Biochemist: The target is large ribosomal subunit protein uL30 from Methanococcus maripaludis.

Target sequence: MAYAVVRVRGSVGVRGDIADTMKMLRLHRVNHCVIIPDTEHYTGMIKKVKDYVTYGEIDKDTLVALILKRGRLPGNKRLSEELVKELTELPVEELAEKVIAGEIKIKDTPIKPVFRLHPPRKGYDRAGVKKGFSIGGALGYRSGKINDLLNKMM

Starting nanobody sequence: QLQLVESGGGLVQAGGSLRLSCTASGSTHRMGWFRQGPGKEREFVASIEVFLGITYYVDSVKGRFTISRDNAKNTLYLQMNSLKSEDTAVYYCAALARYSYSDEIHWGKGTRVTVSS

Modelled complex:
């Protein structure tokens, strides 16, 4: 499986080691999103930056939408279903399945490994009445709810 | 549909210990405990999330209660030490389903804990 990681907090007051990890993840700006495989290496990086990001398991439909709407090639060129198939030799749905399965990494395709997203419609989540339990606020692990957030940011 | 079954409640003397368990019927990404004392609203006690194992506690139980999870058994535990009369409540297991787009909280039926002096 794969995780989508969205940067929520900016750079003010960020310790150097956290900033370095953000750079290694390619999370240079707020509202940037990366897709990472489920490995100890990447999980360790997420742990380092946990107070600056939100993340969860991305599903196929969301990843397809993300690739087609916000995916970019060198020169900031947009993608289409036809262009994805030409460049990767896979339909976009199959490419997304293989990325989620860990069989293909986006960085190993011509597609830029960072998705630049809009701020979410209606903003990021705010703390609810059950702050210690619910996914209140903008940060942290949200499992499948990451897909709801991404759809608001495309 | 996600189902939660609590166990381990009972009567215990002040200063004693008790361990609650909750087994989930499906995959969860966050589990926790709430409690409701007589005439009071249900309040948060502790939670744990599955990705990093990050735990949260209400201040009144810090240092006395320990939340943990056995991922293989899909089972949540609450170790309650140094129990006080104010810990008397029905304790409810709560969970968020993994991979869900929803914030829907799934609740157990509760297990009663009574702390006597």
């Amino acid at each position: 499986m794969a995780y989508a990681v969205v940067r929520v907090r900016g750079s003010v007051g960020v310790r150097g080691d956290i900033a370095d990890t953000m750079k290694m993840l390619r999370l240079h700006r707020v509202n940037h999103c990366v897709i990472i495989p489920d490995t100890e290496h990447y999980t360790g990086m997420i742990k380092k930056v946990k107070d600056y990001v939100t993340y969860g398991e991305i599903d196929k439909d969301t990843l397809v939408a993300l690739i087609l709407k916000r995916g970019r090639l060198p020169g900031n060129k947009r993608l289409s279903e036809e262009l994805v198939k030409e460049l990767t030799e896979l339909p976009v749905e199959e490419l997304a399945e293989k990325v989620i399965a860990g069989e293909i990494k986006i960085k190993d395709t011509p597609i830029k490994p960072v998705f630049r997203l809009h701020p979410p419609r209606k903003g990021y989540d705010r703390a609810g009445v059950k702050k210690g339990f619910s996914i209140g606020g903008a940060l942290g692990y949200r499992s499948g709810k990451i897909n709801d957030l991404l759809n608001k940011m495309m | 549909q996600l189902q939660l079954v609590e166990s381990g409640g009972g009567l215990v003397q002040a200063g004693g210990s008790l361990r609650l368990s909750c087994t989930a019927s499906g995959s969860t990404h966050r589990m926790g405990w709430f409690r409701q004392g007589p005439g009071k609203e249900r309040e948060f006690v502790a939670s744990i999330e599955v990705f990093l194992g990050i735990t949260y506690y209400v201040d009144s139980v810090k240092g006395r209660f320990t939340i943990s999870r056995d991922n293989a058994k899909n089972t949540l535990y609450l170790q309650m030490n140094s129990l006080k009369s104010e810990d008397t409540a029905v304790y409810y297991c709560a969970a968020l389903a993994r991979y869900s787009y929803s914030d829907e909280i799934h609740w157990g039926k509760g297990t009663r804990v009574t702390v006597s002096s």

Structural biologist: All structures and effects on binding here are computed predictions, not measurements.

Biochemist: If the binder changes Arg30→Trp/Ser47→Met/Ile105→Val are the only differences from the start, does binding remain the same?

Structural biologist: No, it is predicted to fall sharply. All three original residues gather around target Phe133, with Arg30 hydrogen bonding to its backbone and Ser47 to that of neighbouring Gly132. The variant has no reliable placement, perhaps because bulky replacements disrupt those bonds.

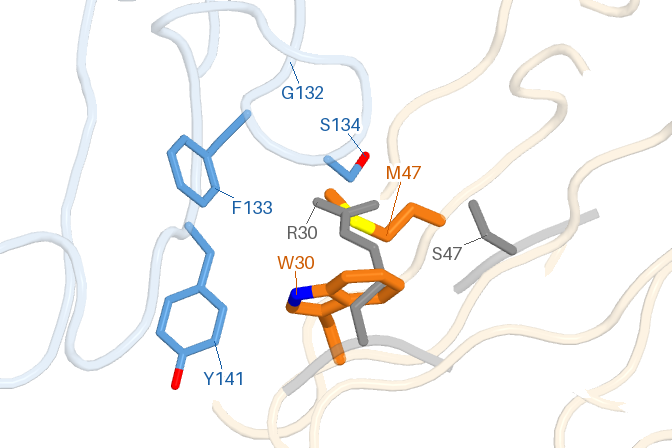
Arg30→Trp/Ser47→Met near target Gly132 and Phe133, with old side chains gray, new ones orange and target residues blue. Only one of the repeated predictions is pictured each time, with dashes for its possible hydrogen bonds; the text follows the consensus of the predictions, so the two can differ.

Biochemist: Does His29→Ile/Leu96→Ser/Arg98→Ile improve recognition of the target?

Structural biologist: No, predicted recognition worsens. Ile98 loses arginine's salt bridge to target Glu57 and hydrogen bond to Tyr141. Ile29 also leaves that tyrosine, Ser96 leaves target Phe133, and the binder shifts. Any of these losses could contribute.

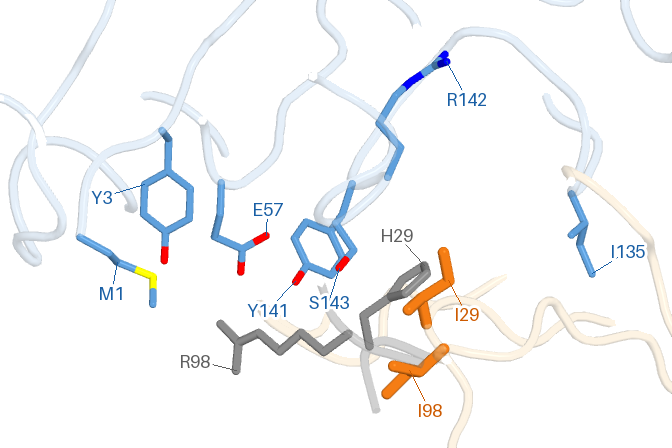
His29→Ile/Arg98→Ile near target Glu57, Tyr141, Arg142 and Ser143.

Biochemist: Is Ile54→Thr/Leu96→Gly/Tyr99→Asn likely to harm binding?

Structural biologist: Yes, severe harm is predicted. Binder Leu96 rests against target Phe133, and binder Tyr99 against target Met1 and Glu57, while Ile54 only grazes the target. The smaller replacements probably remove useful packing surface, and no dependable complex emerges.

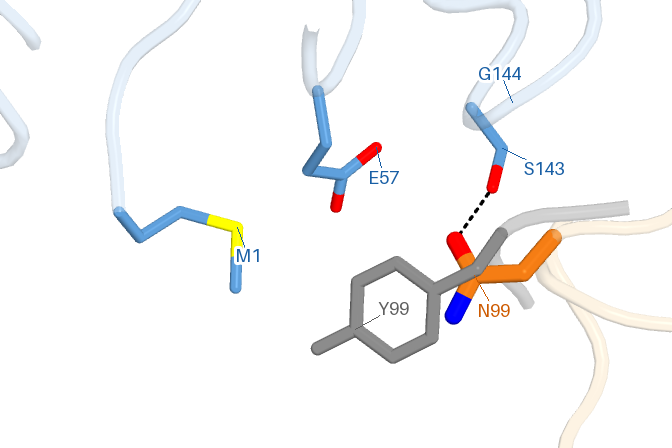
Tyr99→Asn near target Met1, Glu57 and Ser143.

Biochemist: Weaker or stronger: the binder with Phe51→Arg/Arg98→Thr/Ser100→Thr?

Structural biologist: Neither; predicted binding is about level, so the start remains the running best. Arg51 trades some aromatic packing for salt bridges to target Asp38 and Glu57, while Thr98 gives up the old bridge to Glu57. The binder shifts, and gains may offset losses.

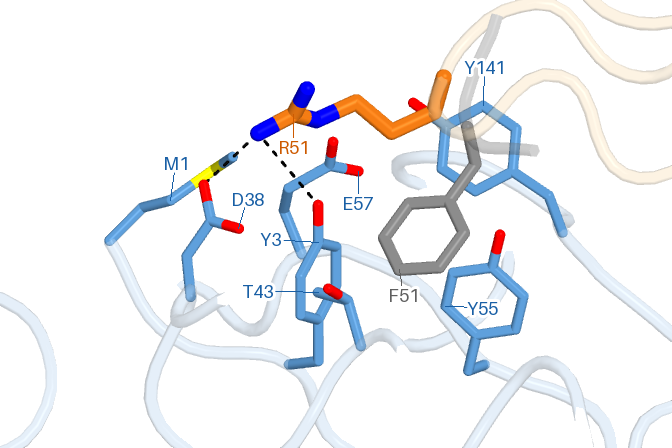
Phe51→Arg near target Tyr3, Asp38, Glu57 and Tyr141.

Biochemist: Is it correct that the Ser100→Asp variant outperforms the running best?

Structural biologist: No, it is predicted to underperform badly. Binder Ser100 makes a backbone-to-backbone hydrogen bond with target Lys145, and the variant cannot be placed with confidence. Aspartate has the same backbone groups, so that contact does not explain the result.

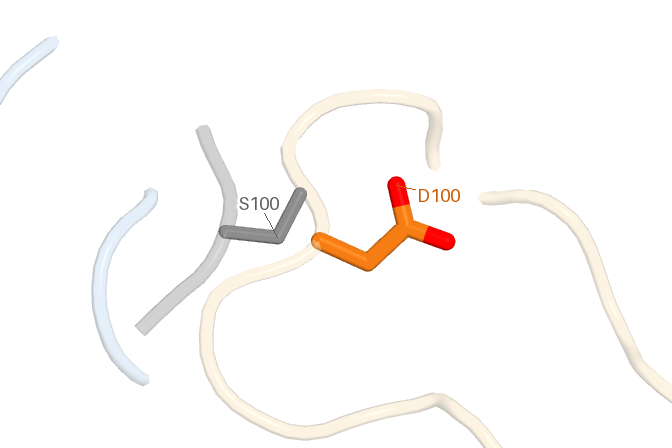
Ser100→Asp, with no target residue close enough to be drawn.

Biochemist: With Arg30→Ile as the only difference, does binding stay the same?

Structural biologist: No, a steep drop is expected, and the binder finds no convincing position. Isoleucine's side chain cannot replace arginine's hydrogen bond to the backbone of target Phe133. This isolated change suggests that arginine's reach or polar tip matters.

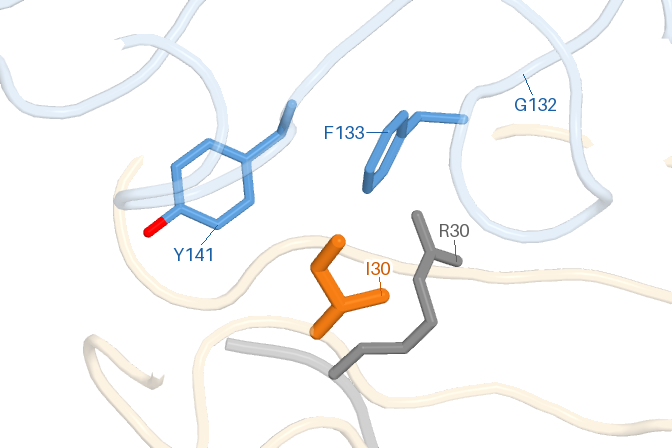
Arg30→Ile near target Gly132, Phe133 and Tyr141.

Biochemist: Does Arg30→Leu/Ala94→Val/Tyr99→Arg confer better recognition?

Structural biologist: No, modelled recognition is far worse, with no trustworthy pose. Leucine also lacks arginine's hydrogen-bonding tip, valine may crowd target Phe133 where alanine fits, and the binder loses the ring lying against target Met1 and Glu57. Their separate effects are unresolved.

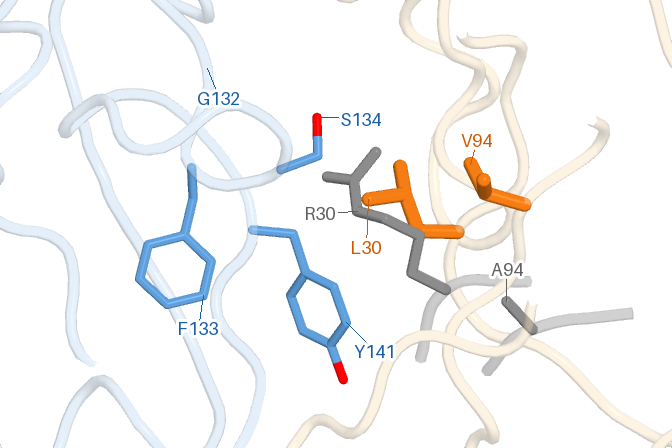
Arg30→Leu/Ala94→Val near target Gly132, Phe133 and Ser134.

Biochemist: Is Tyr56→Thr/Ala95→Ile/Leu96→Thr likely to be harmful?

Structural biologist: Yes, it is predicted to be very harmful. Binder Tyr56 and Ala95 only brush the target, whereas Leu96 sits against target Phe133. Shorter, more polar threonine may cover that ring poorly, but the variant's placement is too uncertain to tell.

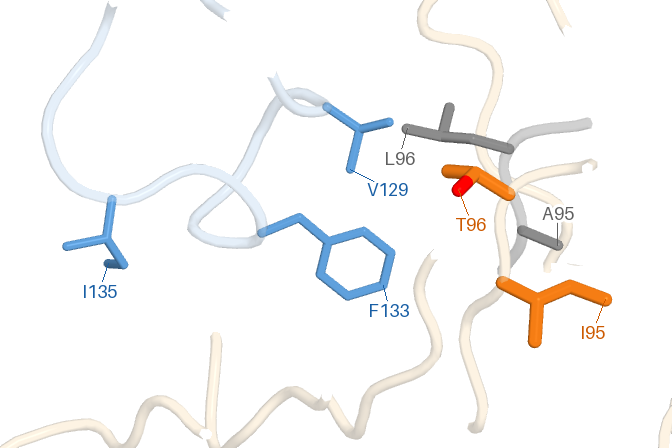
Ala95→Ile/Leu96→Thr near target Val129, Phe133 and Ile135.

Biochemist: Is the binder weaker or stronger with Tyr101→Asn?

Structural biologist: Probably weaker, in the prediction. Tyrosine hydrogen bonds to target Asp59 and lies against it, Asn147 and Asp148. Asparagine keeps only the last of these partners, presumably for lack of reach. It gains a backbone bond to target Lys145, but binder Ser100 loses its own.

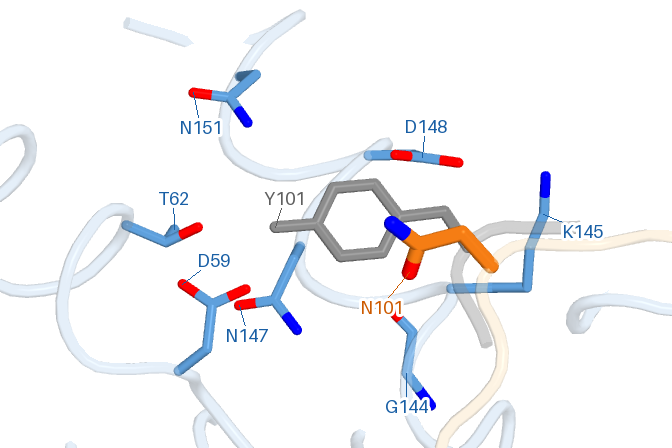
Tyr101→Asn near target Asp59, Lys145, Asn147 and Asp148.

Biochemist: Is it fair to say that Phe51→Thr/Ser100→Glu/Tyr101→Asp outperforms the running best?

Structural biologist: No, its computed binding is worse. Thr51 loses the ring's contacts with target Thr43, Ile46 and Tyr55, Asp101 loses target Asp59, and the binder moves. Removing two aromatic rings and adding negative charge near target aspartates could both be costly.

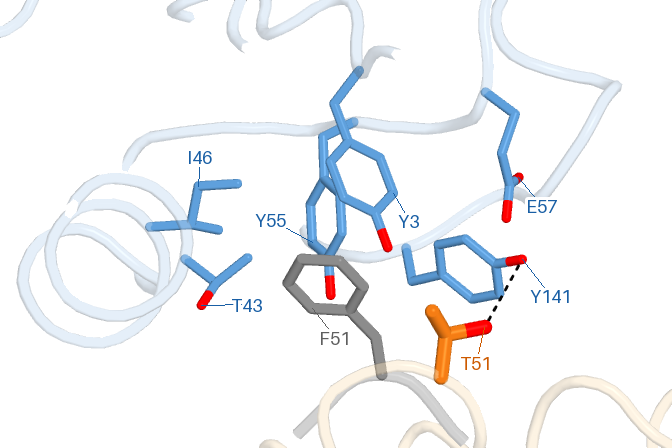
Phe51→Thr near target Tyr3, Thr43, Ile46, Tyr55 and Tyr141.

Biochemist: If only His29→Gly/Leu96→Arg/Arg98→Pro is introduced, does binding hold steady?

Structural biologist: No, it is predicted to decrease greatly, and no credible arrangement appears. The changes remove the histidine lying along target Tyr141 to Ser143 and the salt bridge to target Glu57. They also put a charge where leucine meets target Phe133, a plausible mismatch.

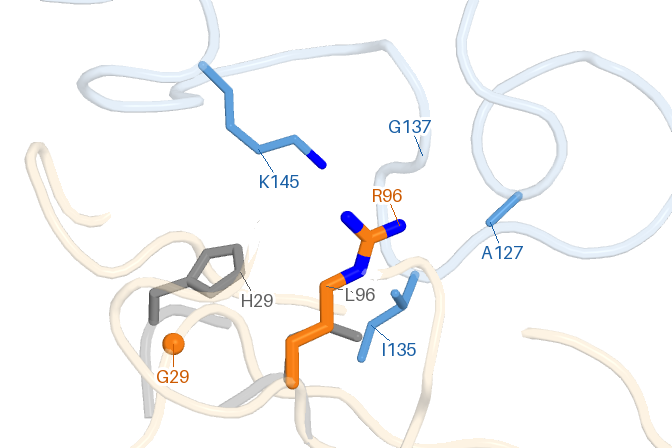
His29→Gly/Leu96→Arg, with the old binder laid onto the new pose, near target Ala127, Ile135, Gly137 and Lys145.

Biochemist: Does His29→Gly/Ala97→Pro/Ser100→Asp improve recognition?

Structural biologist: Yes, predicted recognition improves, and this becomes the running best. Gly29 gives up most of histidine's contact, but Pro97 gains a backbone hydrogen bond to target Ser143, and the Asp100 backbone bonds to target Ser143, Gly144 and Lys145. Binder Glu49 also gains a hydrogen bond to target Tyr55.

Since Ser100→Asp alone does badly, its setting matters. Proline may stiffen the binder loop while glycine makes room, though neither is tested alone.

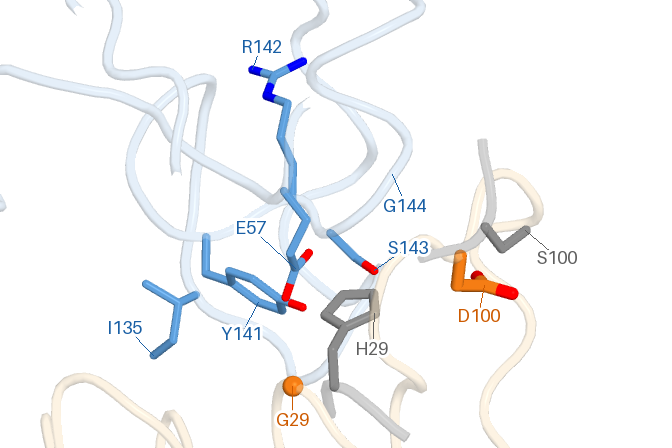
His29→Gly/Ser100→Asp near target Glu57, Tyr141, Ser143 and Gly144.

Biochemist: Is Arg98→Pro likely to hurt binding?

Structural biologist: No, it is predicted to help, and it is carried forward. In the running best, Arg98 touches target Glu57 but no longer forms a salt bridge. Proline keeps that contact and adds target Met1, while binder Leu96 returns to target Phe133. Consecutive prolines may hold the loop in a suitable shape.

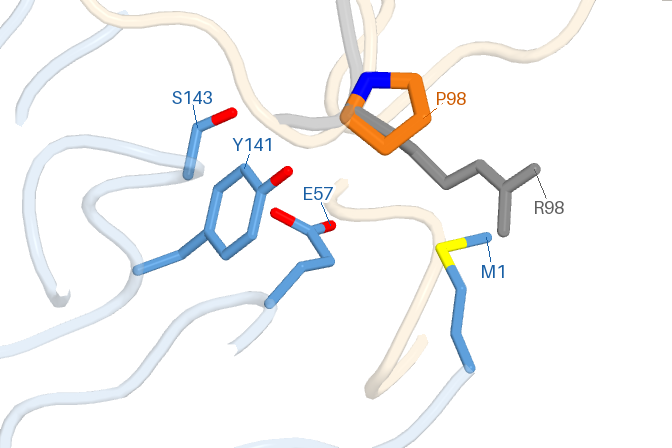
Arg98→Pro near target Met1, Glu57, Tyr141 and Ser143.

Biochemist: Weaker or stronger with Glu49→Ile?

Structural biologist: Much weaker, by prediction. Isoleucine stays against target Tyr141 but cannot make glutamate's hydrogen bond to target Tyr55. Binder Arg30, Phe34 and Ser47 also lose their packing against target Phe133, suggesting that the disturbance spreads beyond the changed residue.

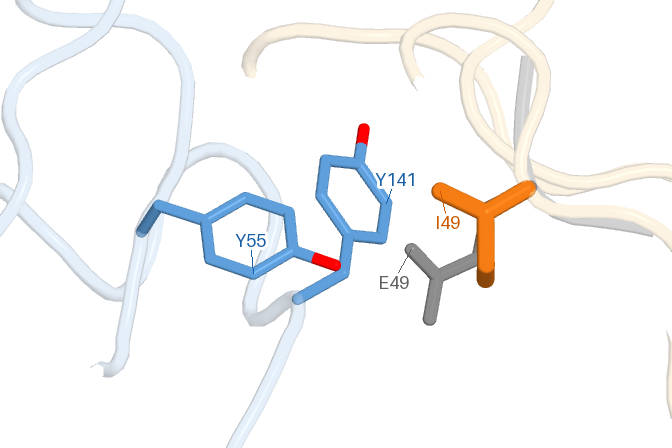
Glu49→Ile near target Tyr55 and Tyr141.

Biochemist: Is it correct that Glu49→Ile/Ile54→Leu/Leu96→Ile outperforms the running best?

Structural biologist: Yes, it is predicted to bind better, and all three changes are kept. Ile49 now lies against both target Tyr55 and Tyr141, Leu54 retains target Lys50, and Ile96 reaches target Val129 as well as Phe133. Binder Leu52 gains a backbone bond to target Lys47.

Glutamate's hydrogen bond thus appears dispensable here. One or both companion changes may let Ile49 settle into hydrophobic packing that it cannot achieve alone.

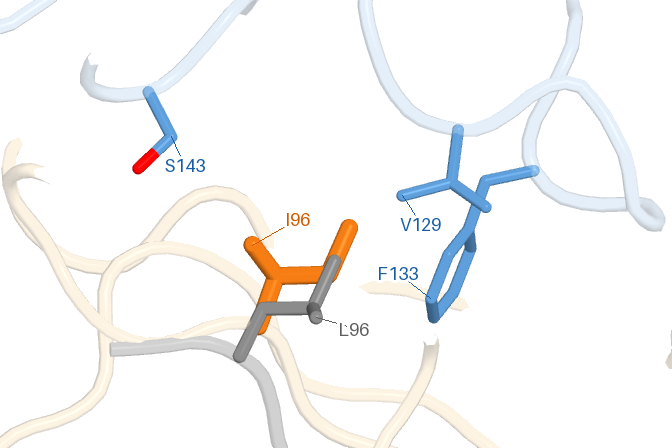
Leu96→Ile near target Val129, Phe133 and Ser143.

Biochemist: If Pro98→Asn/Tyr99→His/Asp103→Trp is the only difference, is binding unchanged?

Structural biologist: No, predicted binding falls a long way. Asn98 and His99 still reach target Glu57, but both lose Met1 on the target, and histidine also loses Ile58 and Asp59. Trp103 replaces a salt bridge to target Lys145 with broad packing, which apparently cannot make up for the combined losses.

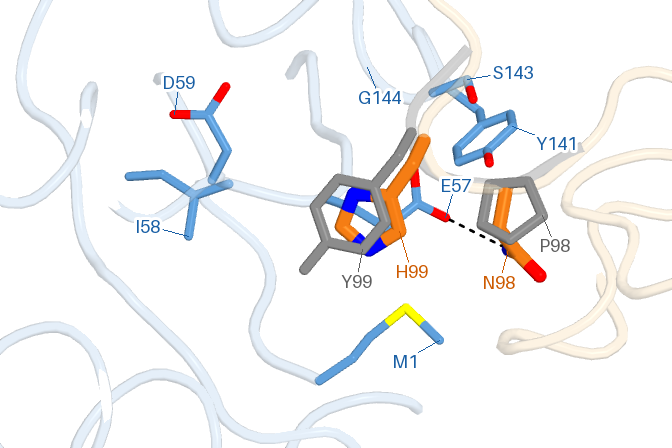
Pro98→Asn/Tyr99→His near target Met1, Glu57, Ile58 and Asp59.

Biochemist: Does Arg30→Tyr/Tyr56→Leu/Tyr99→His give improved recognition?

Structural biologist: No, recognition is expected to worsen. Tyr30 bonds to the target backbone at Ile135 instead of Phe133, and binder Phe34 and Ser47 also leave Phe133. Leu56 only skims the surface, and His99 again misses target Ile58 and Asp59. The new contacts seem poor substitutes for the old.

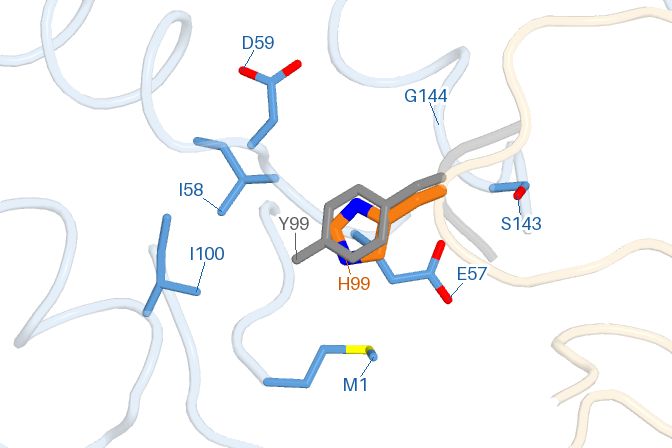
Tyr99→His near target Met1, Glu57, Ile58 and Asp59.

Biochemist: Is Leu52→Tyr likely to be harmful to binding?

Structural biologist: Yes, a large loss is predicted. Leucine fits among target Thr43, Ile46, Lys47 and Tyr55. Tyrosine reaches target Tyr3, and its backbone bond moves from Lys47 to Thr43. Binder Phe51 loses target Thr43 and Tyr55, so the larger ring may displace its neighbour.

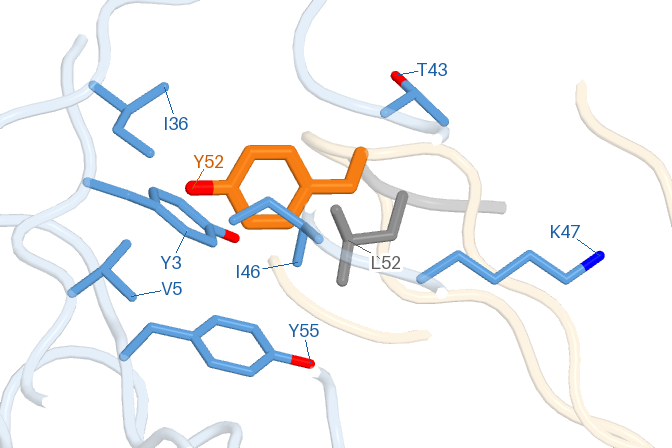
Leu52→Tyr near target Tyr3, Thr43, Ile46, Lys47 and Tyr55.

Biochemist: Which design is best overall?

Structural biologist: The one carrying His29→Gly/Glu49→Ile/Ile54→Leu/Leu96→Ile/Ala97→Pro/Arg98→Pro/Ser100→Asp. It is predicted to bind far better than the start, with a confidently modelled interface.

Its sequence: QLQLVESGGGLVQAGGSLRLSCTASGSTGRMGWFRQGPGKEREFVASIIVFLGLTYYVDSVKGRFTISRDNAKNTLYLQMNSLKSEDTAVYYCAAIPPYDYSDEIHWGKGTRVTVSS

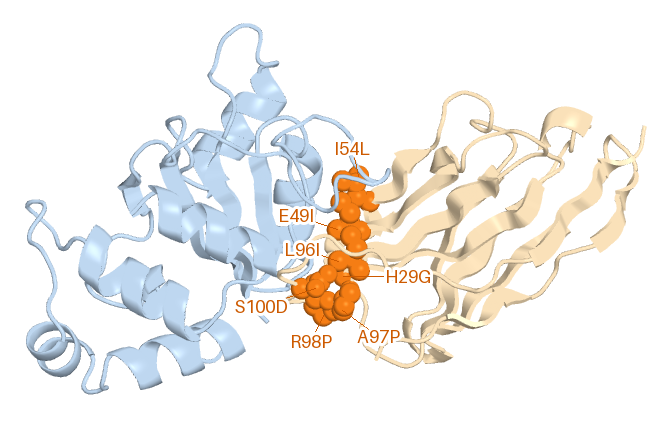
The whole final complex, with the target pale blue, the binder pale orange and side chains that differ from the start as orange spheres.

Biochemist: What does this target want from a binder?

Structural biologist: The predictions favor enclosing target Phe133 with mostly hydrophobic side chains: binder Phe34, Phe44, Ile96 and Ile105, together with small Ala94 and Ser47. Binder Arg30 adds a hydrogen bond to its backbone, and every variant replacing that arginine fares worse.

At the patch around target Thr43, Tyr55 and Tyr141, they favor aromatic Phe51 and aliphatic Leu52 on the binder, with Ile49 accompanied by Leu54 and Ile96. Arginine at binder position 51 is tolerated in one combination.

They also favor a binder loop, Pro97 to Asp100, whose backbone bonds along target Ser143 to Lys145. Binder Tyr99 and Tyr101 supply rings and hydroxyl groups around target Glu57 to Asp59, and acidic Asp103 pairs with target Lys145.

The predictions argue against shrinking those tyrosines or putting tyrosine at binder position 52 and, less directly, against tiny, polar or charged residues at 96. They favor keeping changes with their partners, since Ile49 and Asp100 each do badly when introduced alone yet belong to the best design.